User: How does this starting nanobody sit on its target, a metallo-beta-lactamase domain-containing protein from unclassified Chloroflexota?

Target: MGFYGWADWPHFFPVAFNRLPAGDMVSVINNKEFEIHASQVNHLIPCIGLRLECKTSGKVLAYSCDTEPCAQVIRLAKKADVLIHEANGHIHGHSSALQAGDIANQAEAKTLYLIHYPTGENPTDNLVKDAGLRFSGEVHLAEDFLALEL

Starting design: QVQLVETGGGLVQAGGSLRLSCVASGGTNKIDTMGWFRQAPGKERDFVAGIDLDDGRLYYQDSVKGRFTISRDNAKNTVYLQMNSLKPEDTAVYYCKALVSVGGSKTDPENVWGRGTLVTVSS

Structure prediction before any mutation:
């Protein structure tokens, strides 16, 4: 069984899988094109949030991984152009859409994409509304085949 | 098209009170939520309070809980923010925001903003 967000990120799993960084905002890749920072986040199993800074464009992407609301994601996403945040629900080890919106707003992110949300009878109708209550920027549902230009 | 107009801002001493109003017009039956954000000088807009117009749920930033109350008057298409026990750190331009369904879809809504009203809290 693959983890949904990790399966869509080529080359991150082989490098980061065996050497989880200890701590917060640890630089794990730094080259001419981009820099990636990683932080451990608050989940039932070890999970890593990421901050990718594209040096040529100046654009910033942050990724929460599965996590409870936590300050580490706020730091990862500080002034990011895009935050991709899980919205699996207000349960242990996860975040609701309302909480994801709050995190995005505290981080001063420009755009929030929600991932790992439950599907079923009318579950998505409230996700964007709930995140948008607490967040001033745009909120979108991430779907399969999402492409972001940085 | 939904339009929002804020009123009620002004200068007040610390510990005082103000009541902000946000009047919505145009297509108001498509509004899903309304709320207040504030922007202090040099900062981004920060959430203050919100109301879900479908089910009446109320939300507050932790720093304003117990001091601020959001309410609505559906007959006037108006949302209020009662601000009590004001502090100098509450000084900001306060913006009303509406989340509006486009084409009846709640998965691709539009943010609509008012022009803002300045609140200055002096010590």
């Amino acid at each position: 069984m693959g983890f949904y967000g990790w399966a869509d990120w080529p080359h991150f799993f082989p490098v980061a899988f065996n050497r989880l960084p200890a701590g917060d905002m640890v630089s794990v890749i730094n080259n001419k094109e981009f820099e990636i920072h990683a932080s451990q986040v608050n989940h039932l199993i070890p999970c890593i949030g990421l901050r990718l800074e594209c040096k040529t464009s100046g654009k910033v992407l942050a990724y929460s991984c599965d996590t409870e609301p936590c300050a580490q994601v706020i730091r990862l996403a500080k002034k990011a152009d895009v935050l991709i945040h899980e919205a699996n629900g207000h349960i242990h080890g996860h975040s609701s859409a309302l909480q994801a919106g709050d995190i995005a707003n505290q981080a001063e992110a420009k755009t929030l994409y929600l991932i790992h949300y439950p599907t079923g009878e009318n579950p998505t109708d409230n996700l964007v509304k709930d995140a948008g209550l607490r967040f001033s920027g745009e909120v979108h549902l991430a779907e399969d085949f999402l492409a972001l230009e940085l | 098209q939904v339009q929002l107009v804020e009123t009620g801002g002004g200068l007040v001493q610390a510990g005082g009170s103000l009541r902000l109003s946000c009047v919505a017009s145009g297509g108001t039956n498509k509004i899903d939520t309304m709320g207040w954000f504030r922007q202090a000088p040099g900062k981004e807009r920060d959430f203050v309070a919100g109301i879900d117009l479908d089910d009446g749920r109320l939300y507050y930033q932790d720093s304003v809980k117990g001091r601020f109350t959001i309410s609505r008057d559906n007959a006037k298409n108006t949302v209020y923010l009662q601000m009590n026990s004001l502090k100098p750190e509450d000084t900001a331009v306060y913006y009303c925001k509406a989340l509006v369904s486009v084409g009846g879809s709640k998965t691709d809504p539009e943010n609509v903003w008012g022009r803002g009203t300045l609140v200055t809290v002096s010590s």

Model: All structures and binding outcomes here are computed predictions, not laboratory measurements. Numbering is sequential along each chain rather than by an antibody scheme.

The binder uses both its CDR loops and its framework. Its D32, T33, D52, D54 and L99 gather around K129 on a target helix, while its T33, F47 and Y59 rest against target L133. Framework F37 and W113 cover the target loop that follows.

User: Is G50Y+K97H+P109F in the binder likely to strengthen binding?

Model: No, it probably weakens it greatly. Originally, G50 grazes target L133, K97 hydrogen-bonds to the backbone of target G132 and F135, and P109 lies against target V128. The variant cannot be placed reliably, so no single change takes the blame. The start remains the baseline.

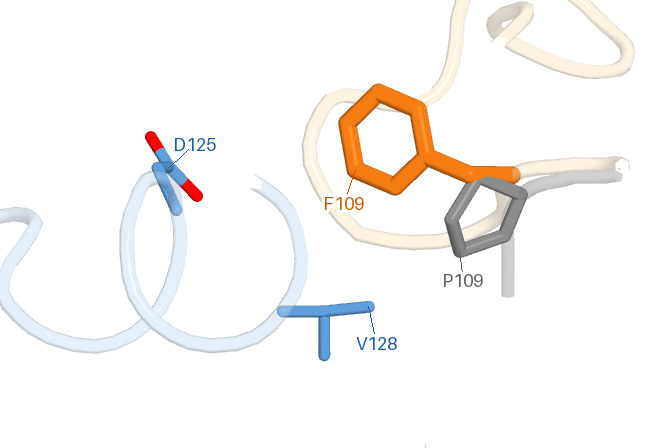
P109F laid onto the earlier pose, with the old side chain gray, the new one orange, and target D125 and V128 blue. Dashes in these pictures mark polar contacts in a single prediction; the discussion ignores those that don't recur across predictions.

User: Does D52A+R57F retain less affinity than the baseline?

Model: Yes, it is predicted to retain far less. These CDR2 changes remove the charges behind salt bridges from D52 to target K129 and from R57 to target D130. That may explain the loss, though the new arrangement is uncertain.

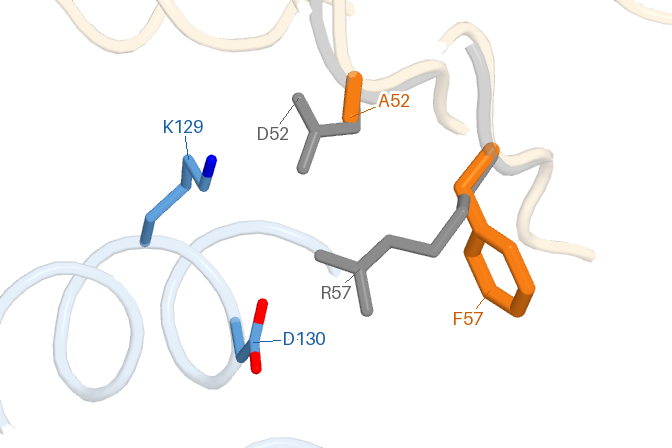
D52A+R57F laid onto the earlier pose, beside target K129 and D130.

User: What's the likely effect of K97I+L99P+T107W?

Model: Likely a large loss in binding. Isoleucine cannot make K97's hydrogen bonds, proline may distort CDR3 where L99 meets target K129, and tryptophan adds bulk where T107 meets target L141. With no dependable pose, these remain possibilities.

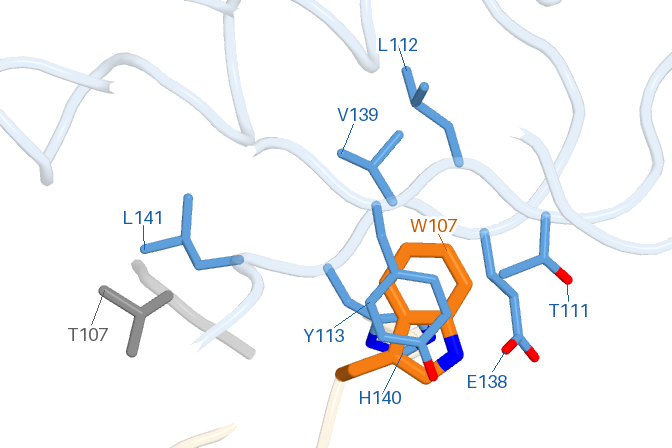
T107W laid onto the earlier pose, near target Y113, H140 and L141.

User: Identify the impact of K97H+L99W+P109F on binding strength.

Model: Predicted binding strength decreases sharply. The binder again gives up K97, while large rings replace the side chains touching target K129 and V128. Crowding is plausible, but the modelled complex is too uncertain to show it.

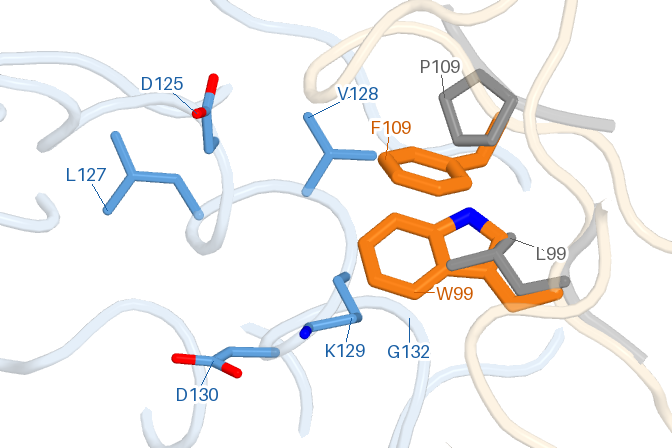
L99W+P109F laid onto the earlier pose, near target V128, K129 and G132.

User: Is Y59F likely to strengthen binding?

Model: Yes, likely, and this design becomes the baseline. The CDR2 ring sits against target L98 and L133 with or without its hydroxyl, and elsewhere binder D46 loses its hydrogen bond to target N105. A less polar ring may suit the leucines, but the contacts do not clearly explain the gain.

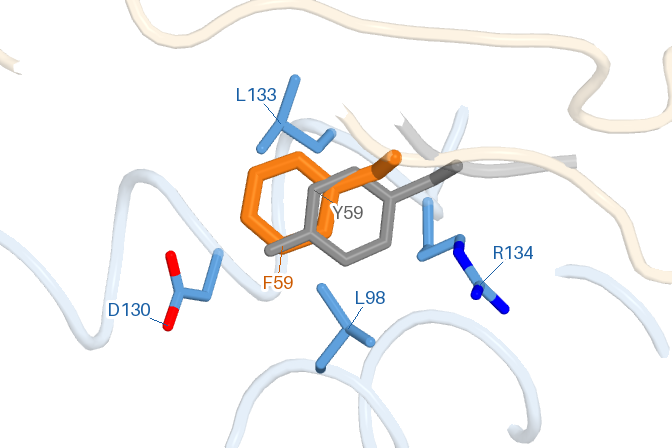
Y59F beside target L98, D130, L133 and R134.

User: Does T33V+I51L+T107E retain less affinity than that baseline?

Model: Yes, much less is expected, and where it would sit is unclear. In the baseline, T33 touches target K129 and L133, I51 only brushes that leucine, and T107 meets target L141. A charge beside nonpolar L141 could be costly, but that change is not isolated.

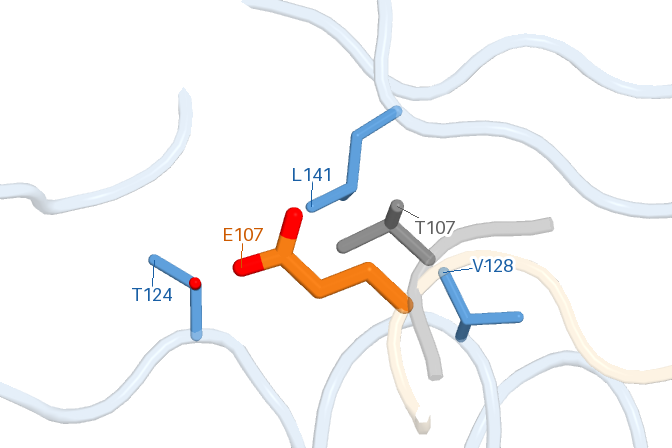
T107E near target T124, V128 and L141.

User: What's the likely effect of T33Y+D52E+K106Y?

Model: Likely a steep drop in binding, with no trustworthy placement. T33 and D52, both against target K129, grow larger, and K106 loses its positive charge beside target D125. The space around K129 may be too tight for the larger residues.

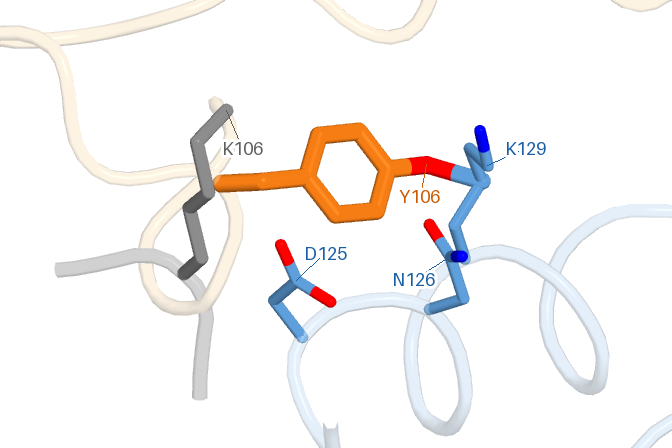
K106Y near target D125, N126 and K129.

User: Identify the impact of D54E+F59Y.

Model: Computed binding strength decreases. E54 keeps the salt bridge to target K129, and Y59 keeps the packing against target L98 and L133, so the contacts offer little explanation. Undoing the earlier Y59F is a reasonable suspect.

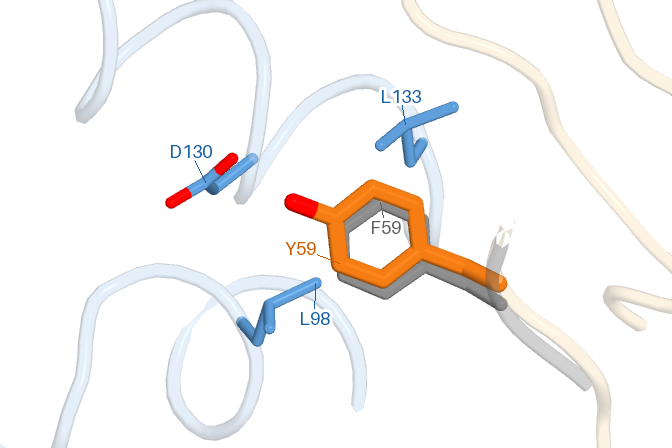
F59Y beside target L98, D130 and L133.

User: Is D54E+L99Q+V102I likely to strengthen binding?

Model: Yes, likely, and all three changes join F59 in the baseline. L99 simply rests on target K129, whereas Q99 hydrogen-bonds to the backbone of target V128 and K129 and fits against K129 and G132. E54 keeps its salt bridge, and position 102 makes no lasting contact either way.

Elsewhere, binder D46 and F47 gain hydrogen bonds to target N105 as R45 loses its own, and binder D108 loses one to target H140. Glutamine's amide is the most plausible source of the gain, though it is not tested alone.

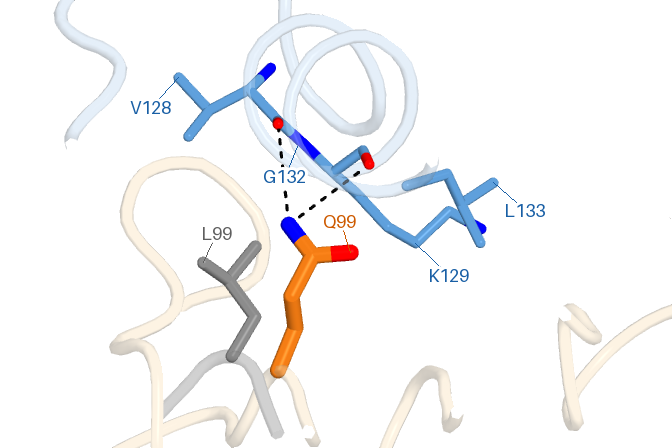
L99Q among target V128, K129, G132 and L133.

User: Does F59I+Q99D+P109W retain less affinity than the new baseline?

Model: Yes, far less by prediction, and no convincing complex emerges. The design removes the ring against target L98 and L133, replaces Q99's amide with a shorter acid that cannot donate hydrogen bonds, and adds bulk by target V128 and K129. Any of these could contribute.

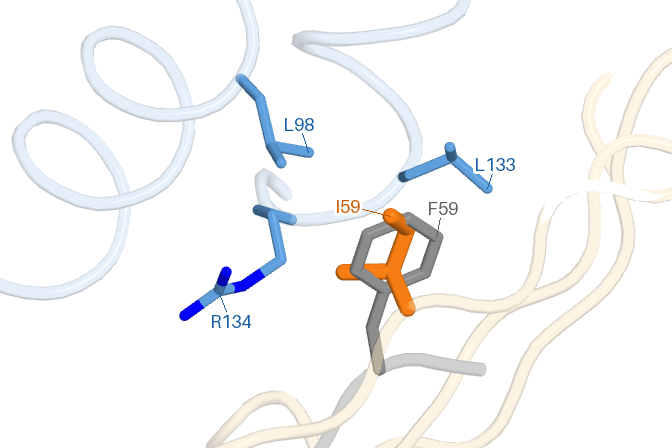
F59I near target L98, L133 and R134.

User: What's the likely effect of T33A?

Model: Likely a loss in binding. Alanine still touches target K129 and L133, but neighboring binder D32 loses contact with K129. Threonine may fill this spot better and help position CDR1.

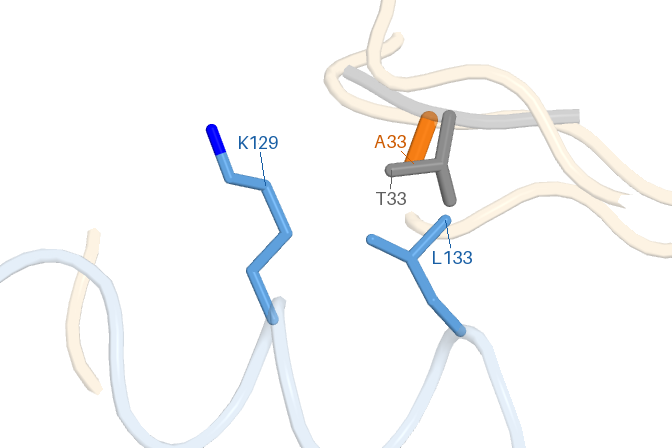
T33A beside target K129 and L133.

User: Identify the impact of T33F+Q99W.

Model: Modelled binding strength falls greatly. Both original residues lie against target K129, and Q99 also bonds to the helix backbone. Two large rings may not fit there, although the variant's own contacts cannot be established.

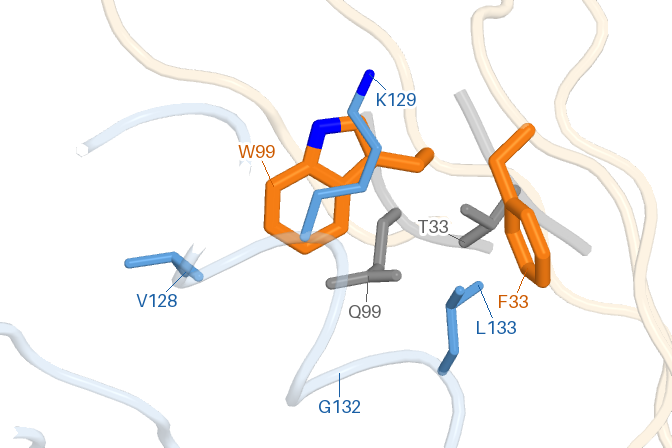
T33F+Q99W around target V128, K129, G132 and L133.

User: Is D52W likely to strengthen binding?

Model: No, it probably weakens it severely. Tryptophan lies against target N126 and K129, but the salt bridges from binder positions 52 and 54 to K129 disappear, as does T33's contact with it. New contacts, including a bridge from binder D32 to that lysine, do not compensate. The ring seems to disrupt the acidic cradle around K129.

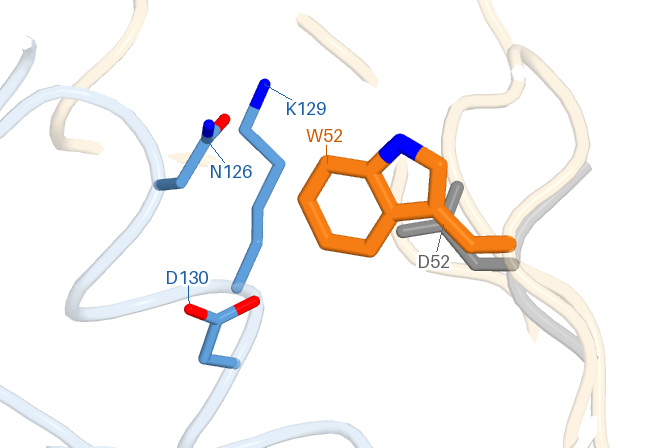
D52W beside target N126, K129 and D130.

User: Does D52V retain less affinity than the baseline?

Model: Yes, it is expected to retain less. Valine only skims target K129 and L133, the salt bridge from position 52 is gone, and binder Q99 loses its bond to target V128. Aspartate's pairing with K129 apparently outweighs its repulsion from target D130.

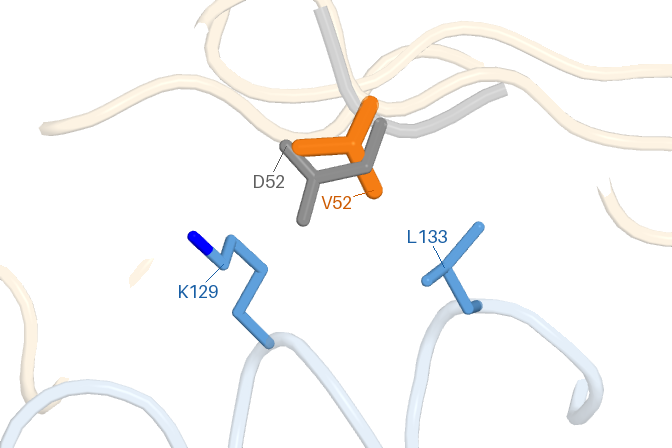
D52V near target K129 and L133.

User: What's the likely effect of D32R+F59Y?

Model: Likely a gain in binding, and both changes enter the baseline. D32 merely leans on target K129. R32 keeps that contact despite the like charge and adds hydrogen bonds to target N126 and the backbone of D125. Y59 covers the same leucines as F59, while binder R57 loses both its bridge to target D130 and its unfavorable closeness to K129. Since earlier comparisons favor F59, arginine's reach probably supplies the gain, but no design isolates it.

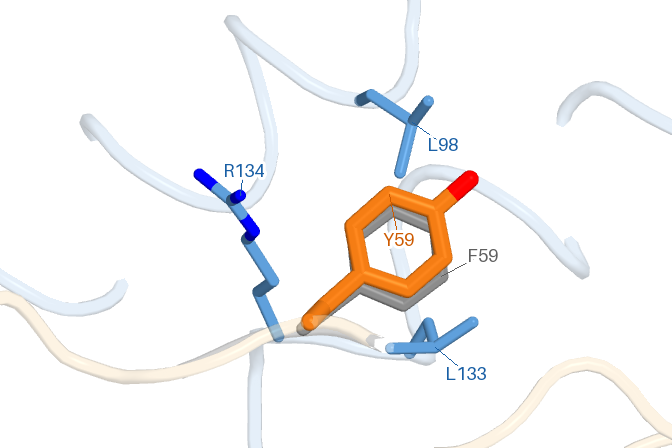
F59Y beside target L98, L133 and R134.

User: Identify the impact of E54D+K106N.

Model: Predicted binding strength is essentially unaffected, so the baseline stays. Either acid at binder position 54 pairs with target K129. N106 has little of K106's contact with target D125, and binder R32 loses its bond to that residue, apparently at little net cost.

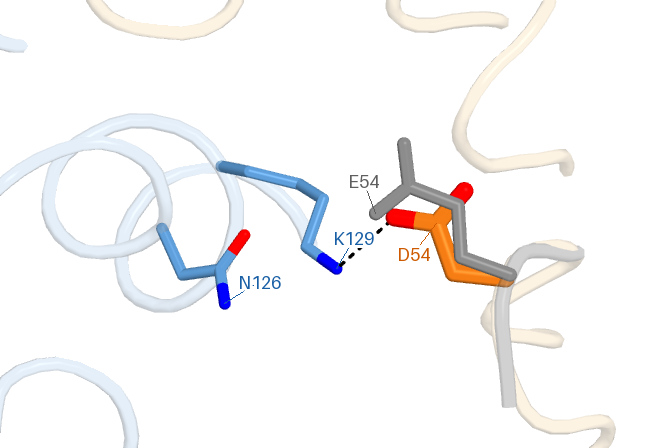
E54D near target N126 and K129.

User: Which design is best overall, and what does this target want from a binder?

Model: The best carries D32R+D54E+L99Q+V102I, with position 59 back to tyrosine. It is predicted to bind far better than the start, with a confidently modelled interface.

Final design: QVQLVETGGGLVQAGGSLRLSCVASGGTNKIRTMGWFRQAPGKERDFVAGIDLEDGRLYYQDSVKGRFTISRDNAKNTVYLQMNSLKPEDTAVYYCKAQVSIGGSKTDPENVWGRGTLVTVSS

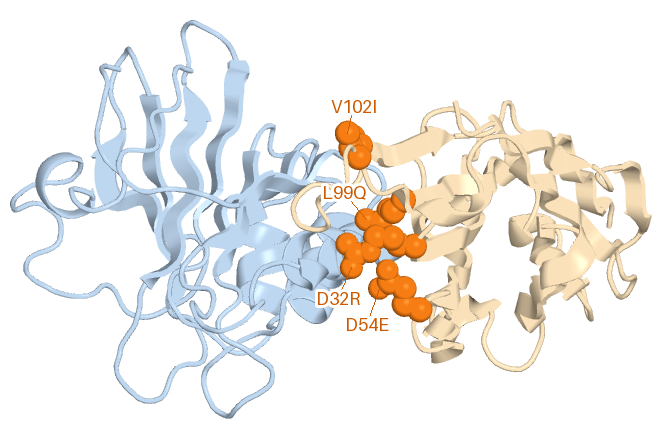
The final complex, with the target pale blue, the binder pale orange, and side chains that differ from the start as orange spheres.

The predictions favor a close, polar fit around target K129: aspartate at binder position 52, either acid at 54, and threonine at 33. They also appear to favor side chains that hydrogen-bond to that helix's backbone, as Q99 and R32 do. Binder K97 bonds to the backbone of target G132 and F135, and every design replacing it fares badly, though always alongside other changes.

For the target's L98 and L133, the favored designs keep an aromatic ring at binder position 59, with phenylalanine ahead in the only isolated comparison. Framework F37, F47 and W113 cover target L133 through S136, but their importance is untested.

The predictions argue against removing the charge at binder position 52 or shrinking 33 to alanine. Less certainly, because the changes come in combination, they also argue against large rings at 33, 99 and 109, where the binder already lies close to the helix.